The starting design is a 67-residue helical minibinder that rests its second and third helices against a GspG-related transmembrane protein of the general secretion pathway, from Burkholderiales.

Target sequence: MLLGALGHQLRVGLEHIRDALDAYKRAVDTGEIQSPGTLSGYPPTLATLVNGVPSARDPDHHRLYFLRAIPRDPFAPASQTAEQTWAPRSYRSSAEAPQPGDDVYDVHSSSEEVGLDGRPYKQW

Starting design: DAELHAKYIRAAIEIIETAPKEELVPIYVILRKELSKIILEQEDEESYEQLKALFQEFSDVYNKRLQ

Computed backbone of the complex, before any changes:
């Protein structure tokens, strides 16, 4: 098994999701999303990033999109959808005890596997 | 502490109710950031739920004026 290749795929997926989450938050903070659905300003689900939200600044209400597709966690079971492969962490939860909630502030792998640096993938 | 924060949120509601239309969105963006920070930092769940309900009222007033 090419464990290093799967670890790289995971890192790239995490990076893409986190960049999209940050872009969504910035759009809320700048007023481009004028009716955010969450207190934190982070999206309620990962699907929100793909489905998009109406731009309040555009008179034609063109949708703002933040992610073309949710990448799959390479360590997750094949039966899960891409979104289901990620463990969401809400804004109010801590990094040490991540919990789902009203929003998605971050995501983590559910894998118990360990990266080459000795850190469990779920802590990445 | 929750009562002081509730008073603050109610003041923000008043500001949004009376803001000039051309200033509504910029004022909302600033107030929303301040209010969300205050509410999200609450450690007591009862206080959090109380203030979150007021924040929903704040959001409802804004959305009504935005229409």

The binder's S36, I39, L40, Y48 and F55 gather around L39, a leucine on a target loop. Binder R32 hydrogen-bonds to that loop's backbone, while E45 and K52 form salt bridges with target R92 and D102, respectively. Further along, binder V25 and L66 touch target Q34, and N63 hydrogen-bonds to target S35.

All structures and outcomes here are predicted rather than measured, so real binding may differ. Each variant is made from and compared with the parent, the best design so far.

## Variant 1

What does K64→E do in the binder's third helix?

Result: The variant scores about level with the parent and is not kept. Neither side chain has a steady contact with the target, which probably explains why reversing the charge matters so little.

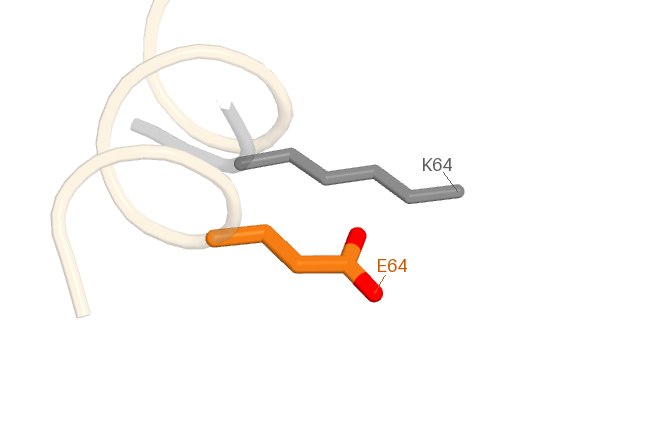
K64→E, with the old side chain gray and the new one orange; target residues, blue in other close-ups, are too distant to be drawn. Throughout, dashed lines are the polar contacts of just the one model drawn; the description keeps to bonds found in a majority of the models.

## Variant 2

How do K33→R and F55→N fare together?

Result: The modelled interaction is essentially unchanged, and the parent stays. Position 33 now only grazes target D29, and the small, polar asparagine scarcely reaches target L39. Binder R32 trades its hydrogen bond to the backbone of target L39 for those of V28 and Q34, and binder Y62 also bonds to Q34. These gains may offset the lost packing.

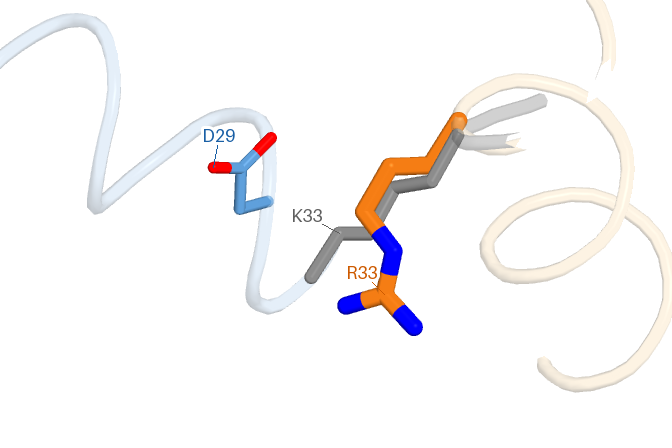
K33→R beside target D29.

## Variant 3

What follows from Y48→W in the third helix?

Result: It scores below the parent and is dropped. Tyrosine lies against both target L39 and R92, whereas tryptophan keeps only R92. The larger ring system seems to fit less well between them.

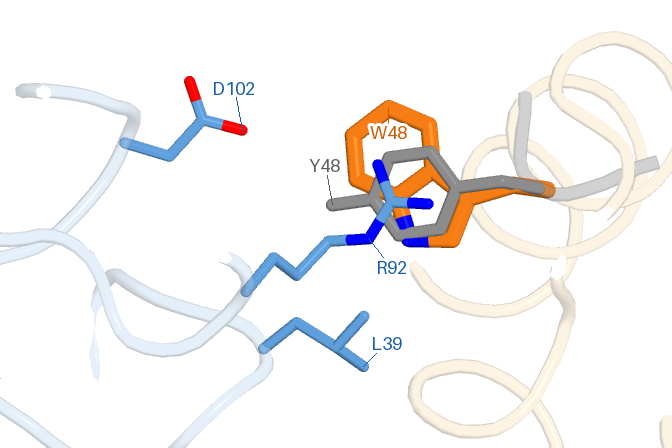
Y48→W with target L39, R92 and D102.

## Variant 4

What happens with R32→K and K52→R, which both preserve charge?

Result: The modelled interaction gets weaker, so neither is kept. K32 still bonds to the backbone of target T38 and L39, and R52 still pairs with target D102. Binder S36 gains a hydrogen bond to the L39 backbone, while N63 loses its bond to target S35. These shifts do not clearly explain the decline.

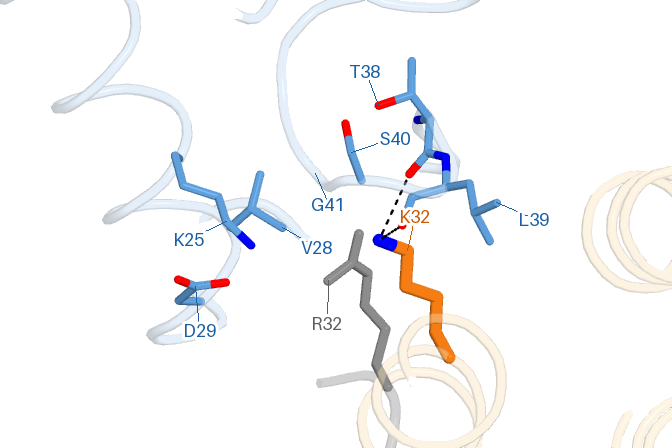
R32→K among target K25, V28, D29 and T38 through G41.

## Variant 5

What is the effect of V25→I in the second helix?

Result: This variant scores above the parent and replaces it. Valine touches target Q34, while isoleucine, one carbon larger, settles against target G31, A56 and R57 instead. Binder L66 also reaches A56, and N63 rests against target S35. The added nonpolar bulk probably seats this end of the interface more snugly.

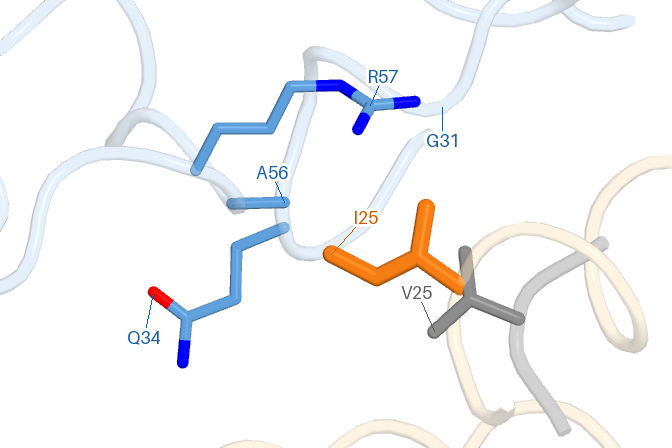
V25→I with target G31, Q34, A56 and R57.

## Variant 6

Where do F55→L and Q67→N leave the design?

Result: It scores far below the parent, which stays. Leucine hardly reaches target L39, and position 67 has no steady contact in either form. Binder I25 loses target G31, A56 and R57, although other contacts appear, including binder V29 against G31. Variant 2 tolerates a loosened contact at position 55, so the wider rearrangement may be the greater cost.

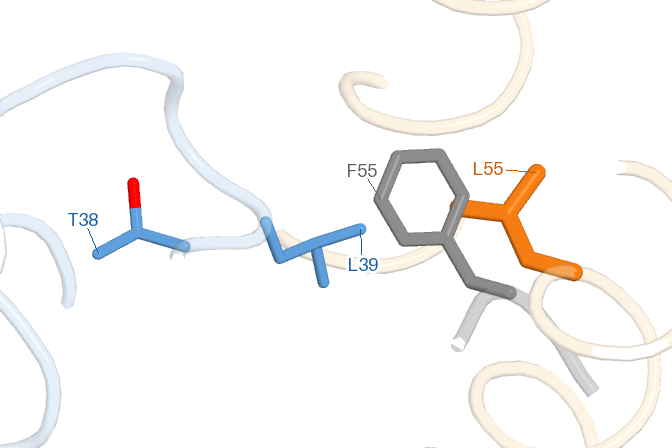
F55→L next to target T38 and L39.

## Variant 7

What comes of pairing R32→K with Y62→V?

Result: The pair scores far below the parent and is discarded. In the parent, R32 leans on target V28 and bonds to the loop backbone, while Y62 only brushes target A56. The variant has no reliable predicted placement, so contacts cannot show which substitution is responsible.

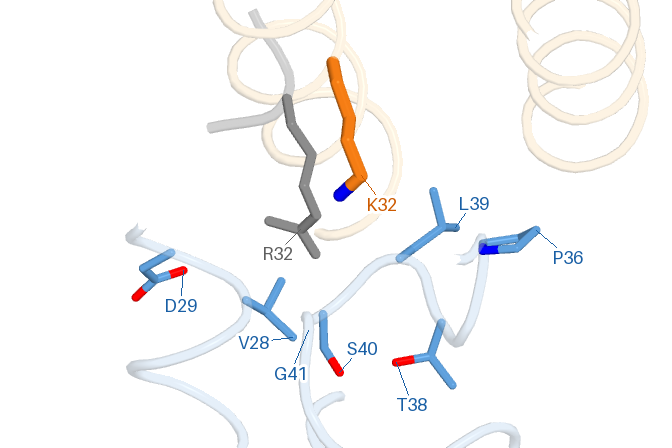
R32→K with target V28, D29, P36 and T38 through G41.

## Variant 8

How does the design respond to Y48→F and F55→V?

Result: The modelled interaction gets much weaker, and the parent stands. Both original rings lie against target L39; the substitutions remove a hydroxyl from one and replace the other with a short, branched side chain. A thinner enclosure around L39 is a possible cause, but the variant's position is too uncertain to tell.

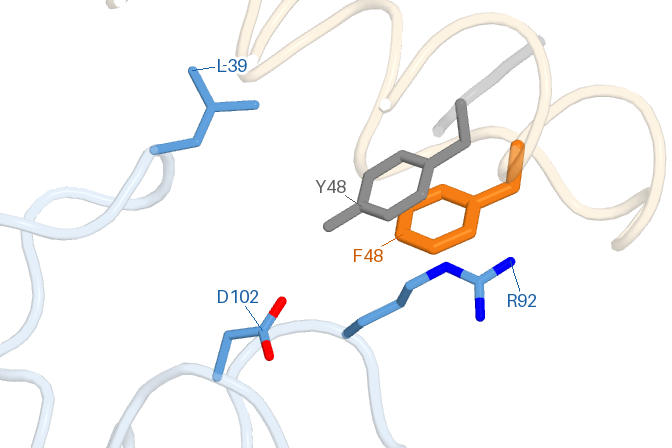
Y48→F near target L39, R92 and D102.

## Variant 9

What do V29→T and L40→I do in the second helix?

Result: They score much the same as the parent and are not carried forward. Threonine sits against target G31, which valine only skims. Isoleucine keeps target L39 and Y91 and exchanges R92 for S40. Small gains elsewhere come with binder I25 losing target G31 and R57, suggesting that contacts are merely redistributed.

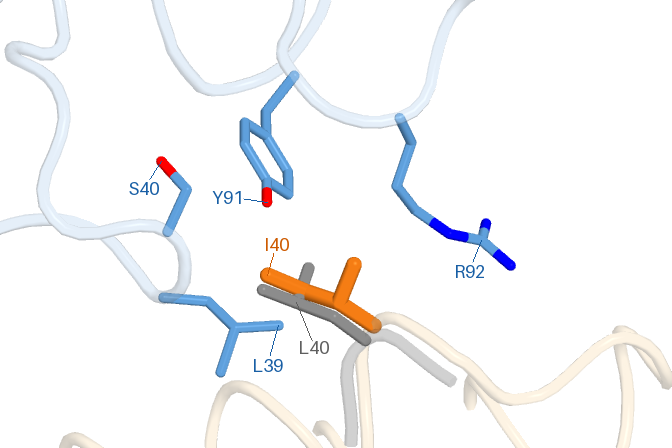
L40→I with target L39, S40, Y91 and R92.

## Variant 10

What if R32→D and E45→R reverse two charges?

Result: The variant scores far below the parent and is set aside. No dependable pose emerges. Aspartate cannot donate the hydrogen bonds that R32 offers the target backbone, and arginine at 45 would put a positive charge by target R92 in place of a salt bridge. Either could contribute.

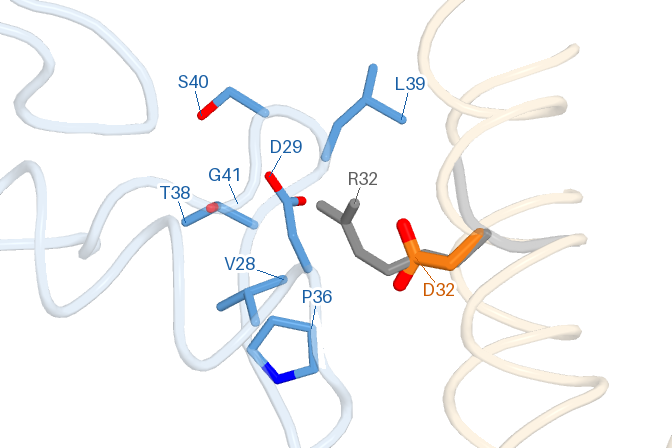
R32→D, laid onto the parent's pose, with target V28, D29, P36 and T38 through G41.

## Variant 11

How does a variant with I25→D and R32→L compare?

Result: Its modelled interaction is much weaker, and it is dropped. The binder cannot be placed with confidence. Judging from the parent, aspartate brings a charge to where I25 nestles against target G31, A56 and R57, and the leucine side chain cannot hydrogen-bond to the target loop.

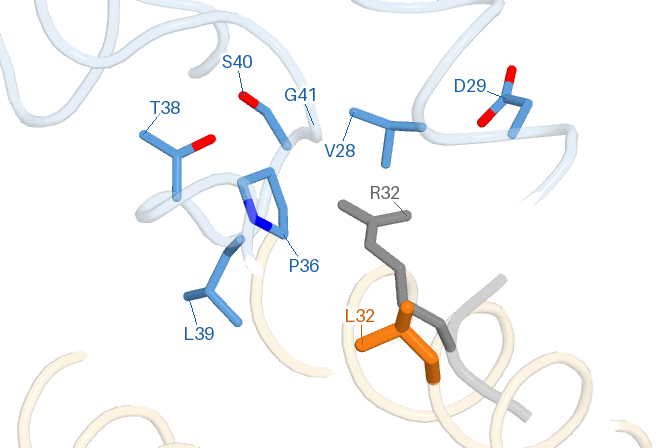
R32→L among target V28, D29, P36 and T38 through G41.

## Variant 12

What happens when P26→D accompanies L40→F?

Result: The modelled interaction gets stronger, and both enter the parent. Proline has no steady contact, whereas aspartate forms a salt bridge with target R57. Phenylalanine keeps leucine's contacts with target L39, Y91 and R92 and adds S40. Binder K33 also meets target D29, and S36 bonds to the backbone of target L39. The charge pair, the broader ring or both may be responsible.

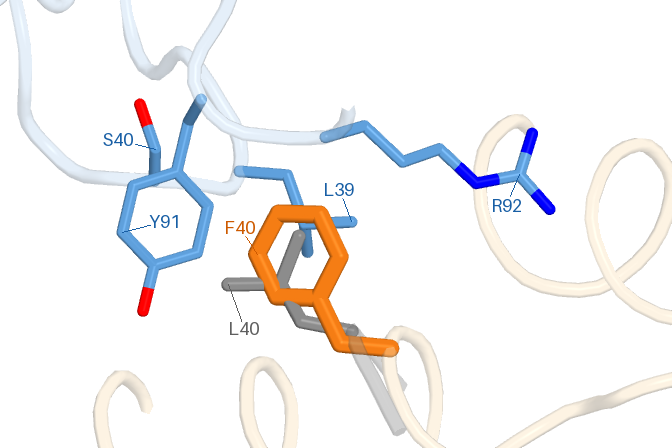
L40→F with target L39, S40, Y91 and R92.

## Variant 13

What do A12→S and Y28→F change?

Result: The variant scores above the parent and takes its place. Position 12, in the first helix, has no steady target contact before or after. F28 lies against target S35, a contact the tyrosine lacks, and binder S59 and Y62 also engage S35, though R32 loses a salt bridge to target D29. Removing the hydroxyl plausibly lets the loop settle closer, but a contribution from S12 cannot be excluded.

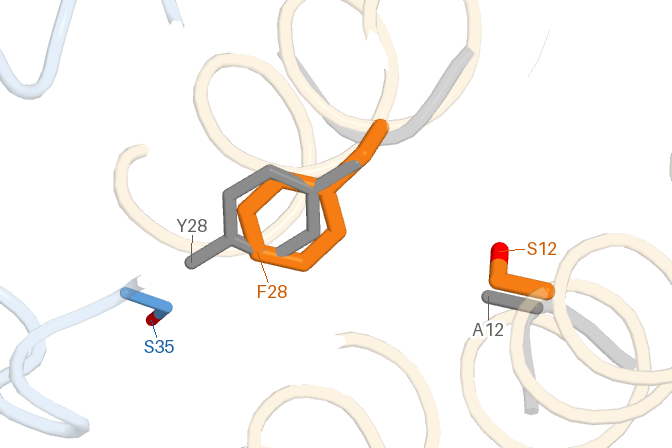
Y28→F and A12→S, with target S35.

## Variant 14

How does Y62→W fare in the third helix?

Result: The modelled interaction gets weaker, so tyrosine stays. Tryptophan touches target Q34 and bonds to its backbone, replacing tyrosine's contact with S35. Binder F28 and S59 also lose S35, and I25 loses target A56. The bulkier ring appears to disturb its neighbours more than the restored salt bridge from binder R32 to target D29 can make up for.

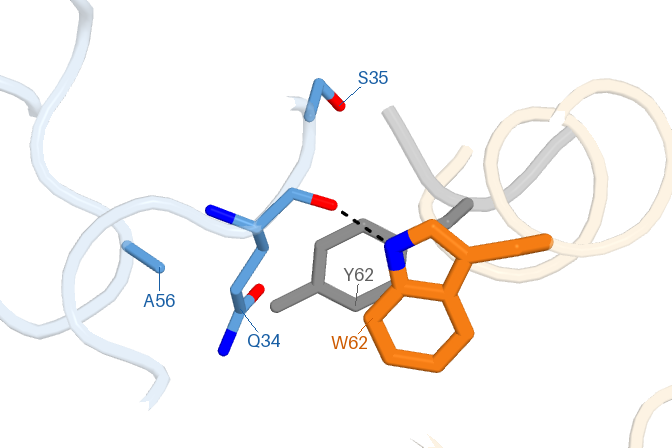
Y62→W beside target Q34, S35 and A56.

## Variant 15

What follows from I25→V together with Y48→R?

Result: This pair scores far below the parent and is not kept. Valine holds target G31 but loses A56 and R57. R48 gives up target L39 and puts a positive charge beside target R92, whose salt bridge with binder E45 disappears. Both ends of the interface seem to suffer, and variant 5 already favors isoleucine over valine.

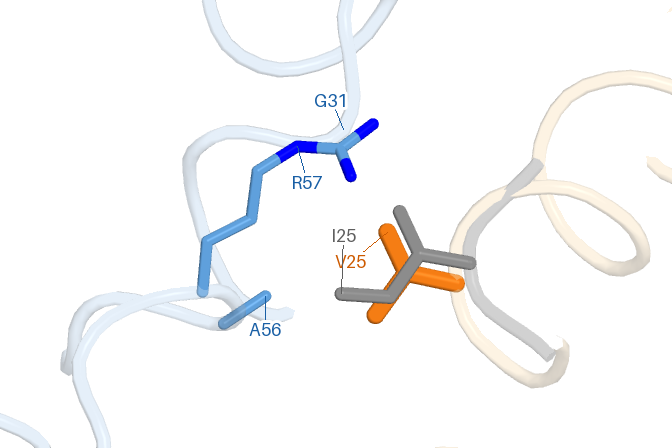
I25→V with target G31, A56 and R57.

## Variant 16

What is the effect of R32→W with Y48→R?

Result: The modelled interaction gets much weaker, leaving the parent in place. With no trustworthy pose, the cause can only be inferred. Tryptophan is unlikely to reproduce arginine's bonds to the backbone of target T38 and L39, and R48 may be repelled by target R92.

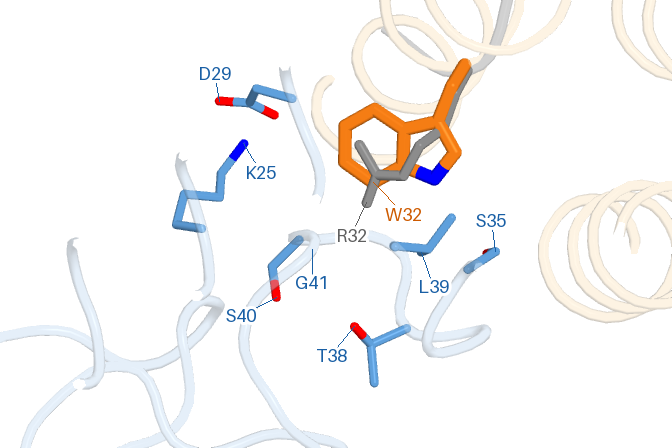
R32→W, laid onto the parent's pose, with target K25, D29, S35 and T38 through G41.

## Variant 17

Where do Q42→D and L66→I take the design?

Result: It scores far below the parent, and neither is retained. Position 42, in a binder loop, only grazes target R92 either way. I66 keeps target Q34 but loses A56 and the hydrogen bond from its own backbone to target H61. Binder F28, S59 and Y62 lose their contacts with target S35. Isoleucine's branching near the backbone may unsettle this region, though its effect is not isolated.

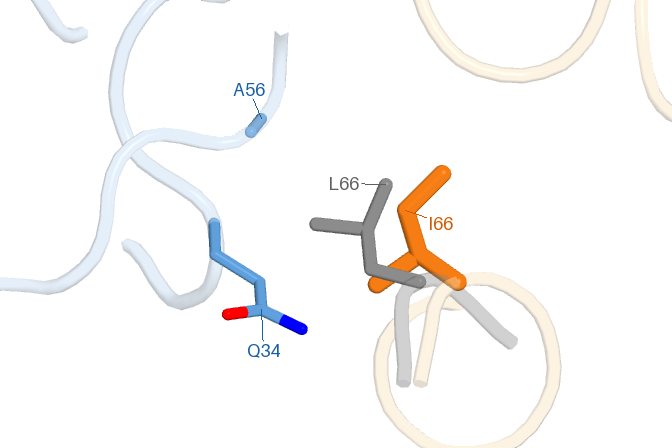
L66→I near target Q34 and A56.

## Variant 18

What comes of R32→M and F40→L?

Result: The variant scores below the parent and is dropped. Methionine still leans on target V28 but cannot bond to the backbone of T38 and L39. Leucine touches target L39, S40 and Y91, as phenylalanine does, and also R92. The missing hydrogen bonds are a likely cost, although the smaller side chain at 40 may matter too.

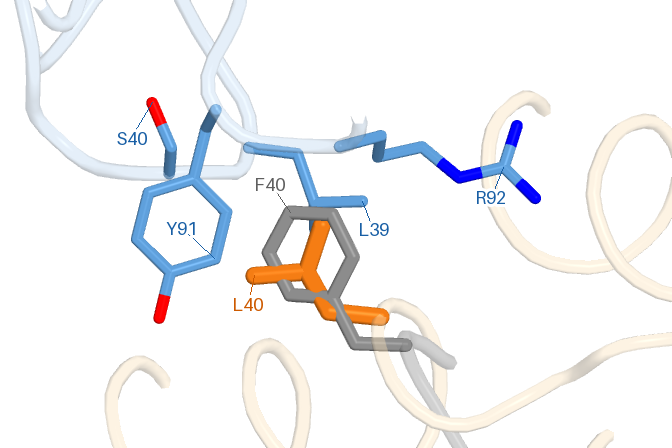
F40→L with target L39, S40, Y91 and R92.

## What does this target want from a binder?

The best design is variant 13, which scores far above the start and carries A12→S, V25→I, P26→D, Y28→F and L40→F.

Final design: DAELHAKYIRASIEIIETAPKEELIDIFVILRKELSKIIFEQEDEESYEQLKALFQEFSDVYNKRLQ

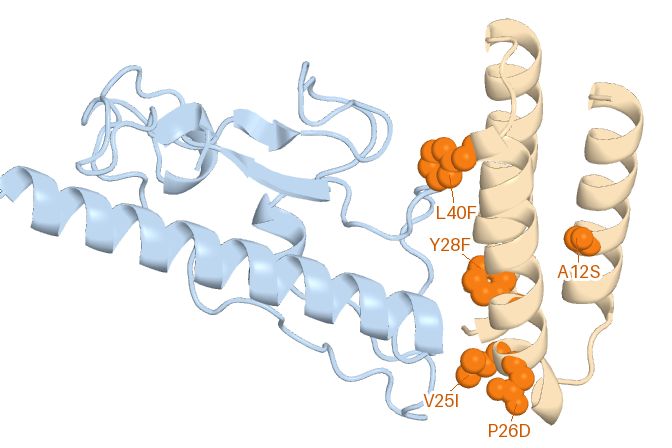
The final complex, with the target pale blue, the binder pale orange and side chains that differ from the start as orange spheres.

The predictions favor a largely nonpolar enclosure for target L39, built from binder I39, F40, Y48 and F55, with S36 bonding to its backbone. Beside it, they favor an acid at binder position 45 facing target R92 and a base at 52 facing target D102. Arginine appears to suit position 32, where it combines packing against target V28 with hydrogen bonds to the loop backbone. Every variant that replaces it scores lower, though each carries a second substitution.

At the other end, the predictions favor isoleucine at binder position 25 against target G31, A56 and R57, and leucine at 66 against target Q34 and A56. Target S35 is best surrounded by the binder's aromatic F28 and Y62 and its polar S59 and N63. The case for binder S12 and D26 is less clear, since neither is tested alone and the D26 salt bridge is not among the final contacts.

The predictions argue against tryptophan at binder positions 48 and 62. On the less direct evidence of paired substitutions, they also disfavor positive charge next to target R92, an acid at binder position 25 or 32, and changes that pull I25 or the group around target S35 out of contact.